A tryptophan on a loop is the landmark of this site on a bacterial LLM class F420-dependent oxidoreductase, and both helices of a 63-residue minibinder start out resting against it. Every structure and effect described here is computed, not measured.

The target: MQCWRSSHTLFRTRSPHQGPSPRGNAATSETSLFGENAPPSHDSACSVADQCSTGKFQCQDHRESYFMAHPRKFRFGIQCNNALPAMTWTETVQRAETLGYSTVFLPDHFGDQLAPLPAMMAAASATTALNVGALVFDNDYKHPVVLAKELATIDLLSEGRVEFGLGSGWMRSDYEQSGIPYEEPKVRVERFFEAVEIIRGLWGPDPVDFSGEHYQISDLNGFPKPHRPGGPKLLIGGGAPRMLRFAGKHADIVGINPSIHSGSIDADAARDAGLDRFEQKLQWVREGAGDRFEDLELNVLVFLASCSEDTSALAEMAGAMFATTPELARRTPTCVIGTEDQICEELNDRRDKWGLSYYVFQSDAMETMAPIVARLSGS

The starting binder: SEYEILKELKELTKRLIEMFKNGEFKDNEEFQELAKRFNEAFAEYIKLFNEDDEEEEEEEEEE

Predicted starting complex, target first:
């Protein structure tokens, strides 16, 4: 959550509705999305080339393994700061829905982006099945009582399509430029823990009484109640043991952030953090979740998403960007690169190995990743 | 600022993908320089998160 990012500041002028010019010709890709591109062989651990890849047909059971549904279904989100170029916000979110993305997210920064709450409501109103959320709200920008009421209202009006991402905040320049006090991480994290309890309590059936270090709530019943029983799904991300254990215990969706061990940061450390530290972070989530772990969705924000037949060159580009080998770049959770078949195989392997099933792409990858989304979503 | 780091990451990603699609990546000095700049910005971005993570971890270990 704290690692999930944002972009620019242009708050005061307003007219976020005046983002990109209209007129997109957002043409349609719908013609081949569903029936014709139905993945005939969403084949992860088993081969599609089928049976030959193992030299025999032990993998005839590939298709049997394929039909034994994984308990975690694939979902794909898209993170947008603004409408896509030459498109309105309505056109952007309708395009994401048409392409099969389950969720559109906005970050919550004061930079050049739409404000999450109004943009979420506009997106929900423009669509019928698309979920809407922030990835993630900064807890310090709105009192939890106010945020709970607004999100419950959007959830009610969208018939249960809010995904609630919340974090303790990290973008110091936004605080300093807005005059919001930027307190120490411990204080922000503890305040965030209290806010989660308050918000979920306000979505429940009973009045909330809460007396903590940071908030005092007295006999407050939250209204409206959200459409989804128990409230919107809670998304919490983190990169450290305290936050990841908390997310495991309390969230529905856990975002796993990259992290570098203490000391200096460099390209080699970032590369290594992709694999070994991801598994360590996953262990912290398990520790917090206990028996709940199998019920969690595991989520990552993808930093490089690209589909190409020139796979060696693509892997070399990724290796250069992340200062790692091409082989390791293809396997790191921050990258989704390869041919359509290679990407689908890799994502299935990551789900089998780690349970990772919920990927969020940056908005500029929306069209490039659409074939992957069409093949894997819901499977 | 953190804002500018995020903006730079996005712009570099777009530019690098564009160069890749145009075949401007093998033995290309500009591509290599931009990839290096992406890596530096990404490392700085990760460092910002690690600052918060390291402080949280240090507090946990001290306690």
């Amino acid at each position: 959550m704290q690692c999930w990012r944002s972009s620019h500041t242009l708050f005061r002028t307003r007219s976020p509705h005046q983002g990109p010019s209209p007129r997109g010709n957002a043409a349609t890709s719908e013609t081949s999305l569903f029936g014709e591109n139905a993945p005939p062989s969403h084949d992860s651990a088993c081969s599609v080339a089928d049976q030959c890849s193992t030299g025999k047909f032990q993998c005839q059971d590939h298709r049997e393994s394929y039909f034994m549904a994984h308990p975690r279904k694939f979902r794909f989100g898209i993170q947008c700061n603004n409408a896509l170029p030459a498109m309105t916000w309505t056109e952007t979110v309708q395009r994401a829905e048409t392409l099969g993305y389950s969720t559109v997210f906005l970050p919550d920064h004061f930079g050049d982006q739409l404000a999450p709450l109004p943009a979420m409501m506009a997106a929900a109103s423009a669509t019928t099945a698309l979920n809407v959320g922030a990835l993630v709200f900064d807890n310090d920008y709105k009192h939890p009582v106010v945020l709970a009421k607004e999100l419950a209202t959007i959830d009610l009006l969208s018939e249960g399509r809010v995904e609630f991402g919340l974090g303790s905040g990290w973008m110091r320049s936004d605080y300093e430029q807005s005059g919001i006090p930027y307190e120490e991480p411990k204080v922000r994290v503890e305040r965030f823990f209290e806010a989660v309890e308050i918000i979920r309590g306000l979505w429940g059936p009973d009045p909330v009484d809460f007396s903590g270090e940071h908030y005092q709530i007295s006999d407050l019943n939250g209204f409206p109640k959200p459409h989804r029983p128990g409230g919107p799904k809670l998304l919490i991300g983190g990169g450290a043991p305290r936050m990841l254990r908390f997310a495991g215990k309390h969230a529905d969706i856990v975002g796993i952030n990259p992290s570098i061990h203490s000391g200096s940061i460099d390209a080699d450390a970032a590369r290594d953090a992709g694999l070994d530290r991801f598994e360590q972070k996953l262990q912290w989530v398990r520790e917090g979740a206990g028996d709940r772990f199998e019920d969690l969705e595991l989520n990552v924000l993808v930093f490089l998403a690209s589909c190409s037949e020139d796979t060696s060159a693509l892997a070399e580009m990724a290796g250069a960007m992340f200062a790692t080998t091409p082989e390791l770049a293809r396997r790191t959770p921050t990258c989704v690169i390869g041919t359509e078949d290679q990407i689908c195989e890799e994502l299935n392997d990551r789900r089998d190995k780690w349970g990772l099933s919920y990927y969020v792409f940056q908005s500029d990858a929306m069209e490039t990743m659409a074939p992957i989304v069409a093949r894997l979503s819901g499977s | 600022s953190e804002y500018e780091i995020l903006k730079e990451l996005k712009e570099l990603t777009k530019r690098l993908i564009e160069m890749f699609k145009n075949g401007e990546f093998k033995d290309n000095e500009e591509f290599q320089e931009l990839a290096k700049r992406f890596n530096e910005a990404f490392a700085e971005y990760i460092k910002l998160f690690n600052e918060d993570d390291e402080e949280e971890e240090e507090e946990e270990e001290e306690e």

That tryptophan is the target's Trp170. The binder's first helix begins beside it and runs toward the target's Met321 and Phe322, and the second helix runs back. Each round is compared with the template, meaning the best design so far.

Let's talk about E2R, which is predicted to hurt binding. The binder's Glu2, at the start of the first helix, lies against the target's Trp170, Met171 and Arg172 and hydrogen-bonds to the side chain and backbone of Ser173. Arginine keeps the packing but bonds to the Trp170 backbone and Tyr182 instead. Losing Ser173 and bringing a positive charge near Arg172 probably outweigh those gains.

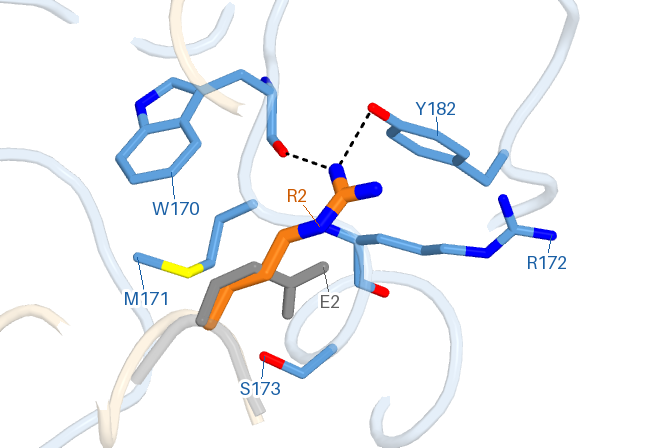
E2R with the target's Trp170, Arg172, Ser173 and Tyr182, showing the old side chain in gray, the new one in orange and target residues in blue. The close-ups each come from a single predicted structure, whose polar contacts are dashed; some don't hold up in repeat predictions, and the text doesn't count them.

Flagging F49M, which is predicted to bind more tightly. The binder's Phe49, in the second helix, touches only the target's Trp170, while methionine also reaches Asn257 as the pose shifts. A flexible chain may fit between them more easily than a rigid ring. This becomes the template.

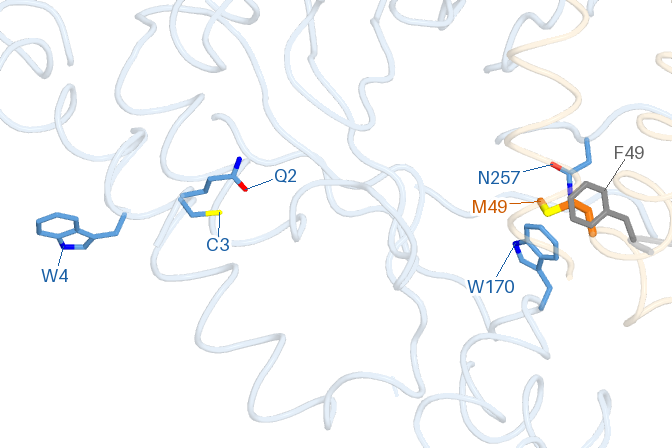
F49M with the target's Trp170 and Asn257.

As for K47E/M49A/D52K, modelled binding ends up about the same. In the second helix, Glu47 gains contact with the target's Ile260, Ala49 keeps Trp170 but loses Asn257, and Lys52 gives up a faint brush with Val189. The binder's Asn50 also finds the backbone of the target's Pro258. Gains and losses may cancel, and the template stays.

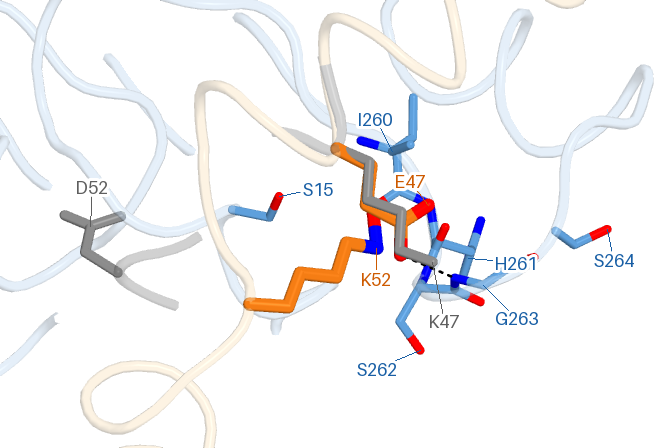
D52K and K47E, with the old binder laid onto the new pose and the target's Ile260 through Ser264 drawn.

The verdict on E2K is lower predicted affinity. Lysine loses the hydrogen bonds to the target's Ser173 and the packing on Trp170 and Met171, leaving it against the like-charged Arg172. The binder's Tyr3 also slips off the target's His109 and Met171. As with arginine, a positive side chain seems a poor match here.

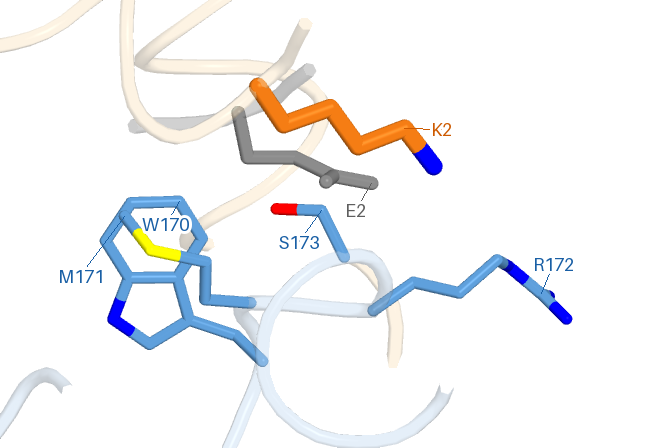
E2K with the target's Trp170, Met171, Arg172 and Ser173.

Let's look at E2M/E55G/E59L, which the model says hurts binding badly. Met2 touches the target's Met171 and Ser173 but forms no hydrogen bonds. Late in the second helix, Gly55 keeps little of the contact with Pro185, and Leu59 trades a salt bridge with Arg245 for packing on Lys186 and Arg242. The binder's Leu6 also leaves Trp170. Lost polar bonds and a helix-loosening glycine could each contribute.

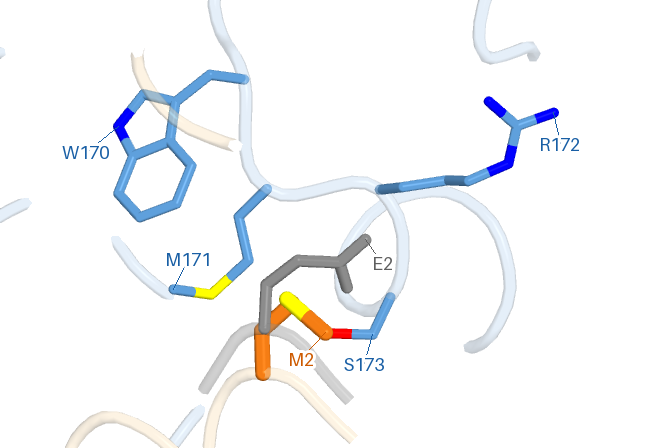
E2M with the target's Trp170, Met171, Arg172 and Ser173.

Flagging K47I, whose predicted binding is indistinguishable from the template's. The binder's Lys47 has no lasting partner, and isoleucine picks up only the target's Gly263. A glycine offers little surface to bury, which may be why the substitution earns nothing. It is not kept.

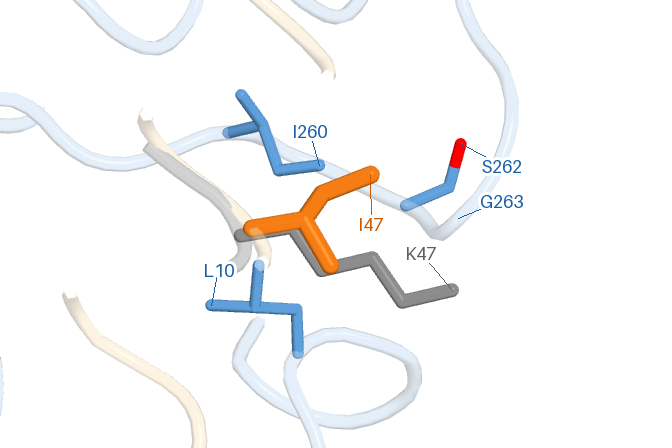
K47I with the target's Ile260, Ser262 and Gly263.

With E51V, the binder is expected to bind about as well as before. Its Glu51 grazes the target's Tyr182, and valine grazes Pro185 instead. This second-helix position appears too peripheral for the lost charge to matter, and the template is unchanged.

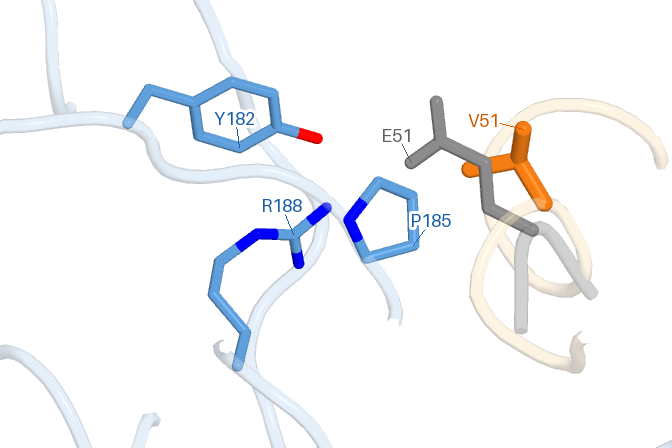
E51V with the target's Tyr182, Pro185 and Arg188.

The call on Q32N is neutral for predicted affinity. The binder's Gln32, early in the second helix, only skims the target's Ala320, and the shorter asparagine has no stable contact. There was apparently little to lose, and Gln32 stays.

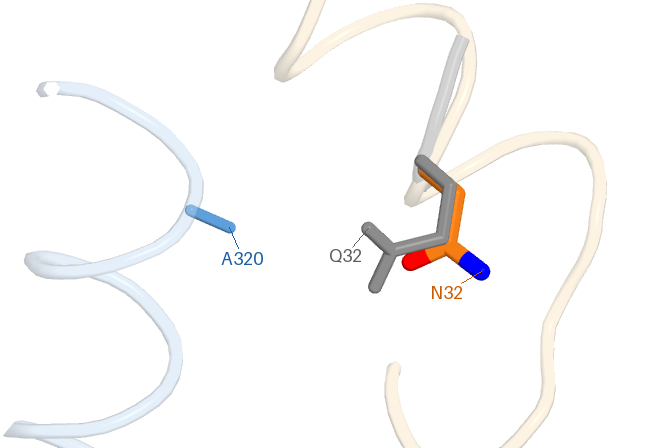
Q32N with the target's Ala320.

Let's take F38L/E55H/E56M, which is predicted to weaken binding sharply. The binder's Phe38, in the second helix, sits on the target's Met321 and Phe322, but leucine reaches only Met321. His55 still touches Pro185, and Met56 adds Lys186 and Val189 to its Arg242 contact. The binder's Tyr3 also changes partners. I suspect the lost aromatic packing, though removing acids near the basic Lys186 and Arg242 may matter too.

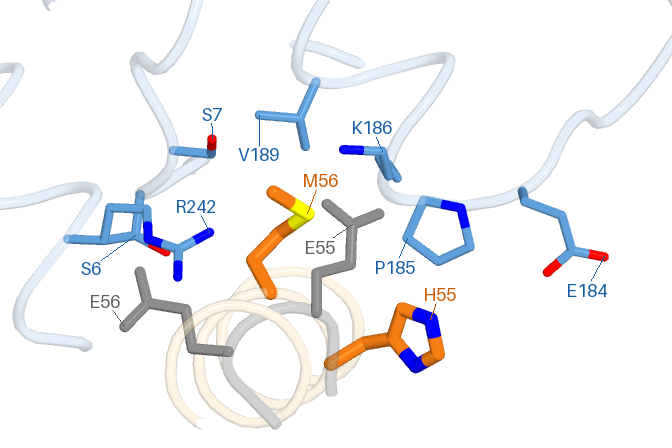
E56M and E55H with the target's Pro185, Lys186, Val189 and Arg242.

Flagging F38R, which is predicted to bind more loosely. Arginine stays on the target's Met321 and hydrogen-bonds to the backbones of Phe303 and Met321, yet loses Phe322, just as leucine did. This substitution comes alone, so it is better evidence that the hydrophobic patch prefers a ring. Backbone bonds probably cannot repay the cost of putting a charge there.

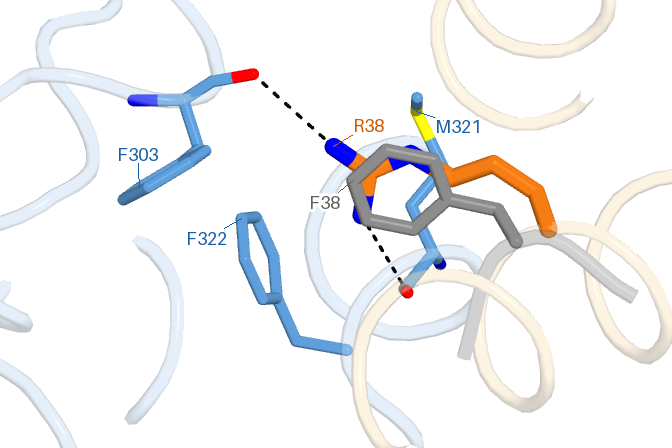
F38R with the target's Phe303, Met321 and Phe322.

As for I17F/F42L/E63R, the binder ends up with weaker modelled binding. In the first helix, Phe17 keeps the target's Leu304 and adds Met317. In the second, Leu42 keeps Phe322 but trades Pro258 and Phe303 for Trp4 and Ile260. The terminal residue 63 has no steady partner either way. Removing the ring at 42 is a plausible cause, but it is not tested alone.

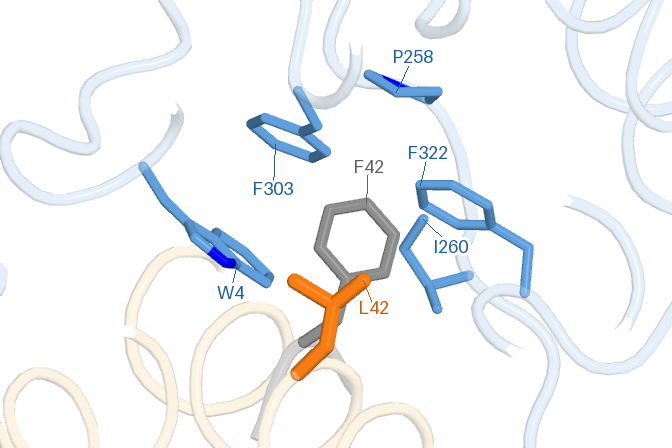
F42L with the target's Trp4, Pro258, Ile260, Phe303 and Phe322.

The verdict on T13K/F38W/N39H is higher predicted affinity. The binder's Thr13, in the first helix, hardly reaches the target. Lysine extends along Met321, hydrogen-bonds to Gln362 and the Phe303 backbone, and forms a salt bridge with Asp364. Trp38 keeps Met321 and Phe322 and adds Phe303. His39 preserves asparagine's bond to the Met321 backbone while packing on Met321, Phe322 and Ala323. The binder's Tyr3 also moves from the target's His109 and Asp112 to Ser173 and Asp174. The larger side chains seem to fill the site better, though the credit cannot be divided. All three enter the template.

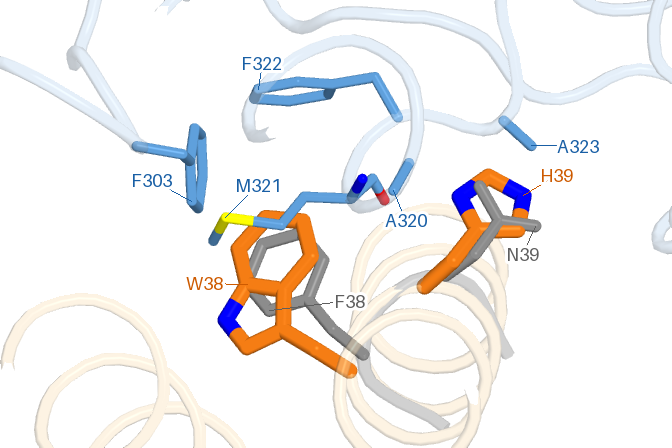
N39H and F38W with the target's Phe303, Met321, Phe322 and Ala323.

Let's talk about E2Y/L16R/E56H, which does heavy damage to predicted binding. Tyr2 lies on the target's Met171, Arg172 and Ser173, but without the hydrogen bonds or the Trp170 contact. Arg16, in the first helix, adds Met317 to leucine's Met321 contact, placing a charge against methionines. Residue 56 has no lasting partner before or after, and the binder's Lys13 loses its bond to the target's Phe303. Positions 2 and 16 are both reasonable suspects.

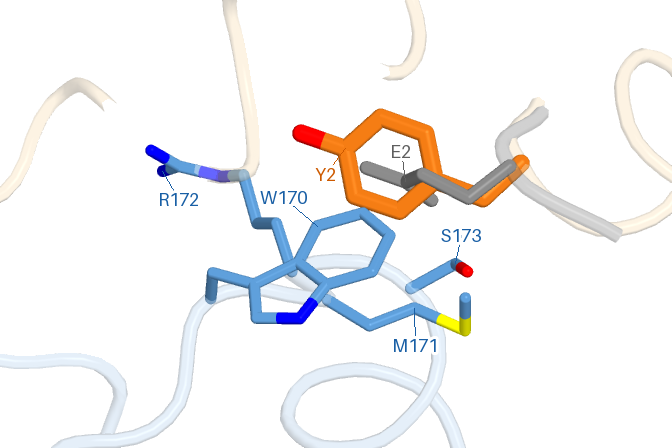
E2Y with the target's Trp170, Met171, Arg172 and Ser173.

Flagging E55W, which the model rates about level with the template. The binder's Glu55 has no steady contact in this template, whereas tryptophan spreads over the target's Pro185, Lys186, Val189 and Arg242, with a backbone hydrogen bond to Arg242. The binder's Glu57 also gains a salt bridge with Arg242. The contacts do not explain the flat result, and the substitution is dropped.

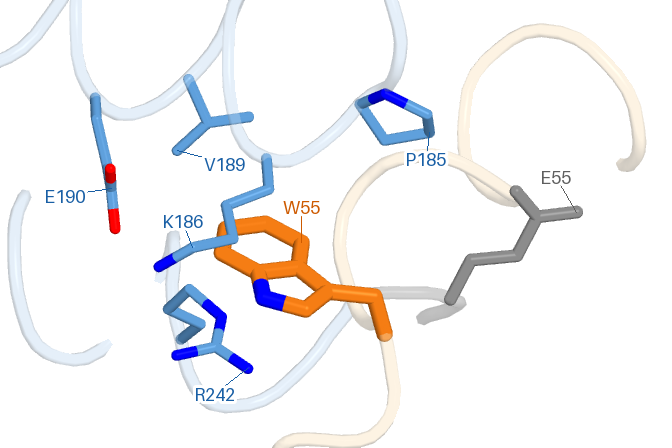
E55W with the target's Pro185, Lys186, Val189 and Arg242.

The best design overall carries T13K/F38W/N39H/F49M. It has a confidently modelled interface and is predicted to bind better than the starting binder.

Its sequence: SEYEILKELKELKKRLIEMFKNGEFKDNEEFQELAKRWHEAFAEYIKLMNEDDEEEEEEEEEE

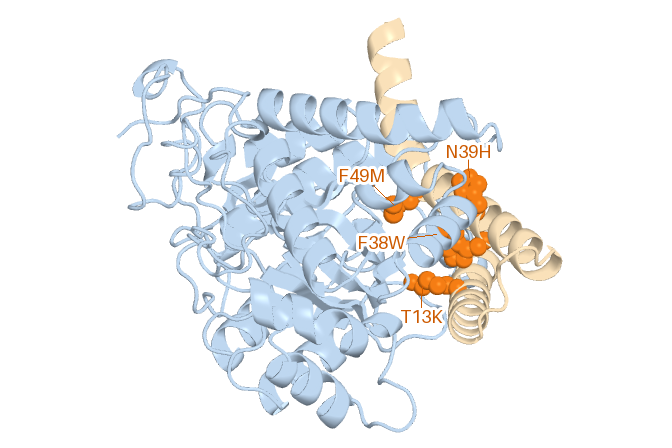
The whole final complex, with the target in pale blue, the binder in pale orange and the side chains that differ from the start as orange spheres.

For this target, the predictions favor glutamate at binder position 2, hydrogen-bonded to the target's Ser173. Every replacement tried loses those bonds and belongs to a design with weaker predicted binding. Methionine is preferred to phenylalanine at 49, beside Trp170, although alanine is tolerated in one combination.

Around the target's Phe303, Met321 and Phe322, the predictions favor an aromatic residue at 38 and, less certainly, phenylalanine at 42 and leucine at 16. Tryptophan at 38 is supported as a set with histidine at 39 and lysine at 13, which reaches the target's Asp364. Avoid positive charge at 2 and arginine at 38, and expect little from the peripheral positions 32, 47 and 51, or from extra bulk at 55.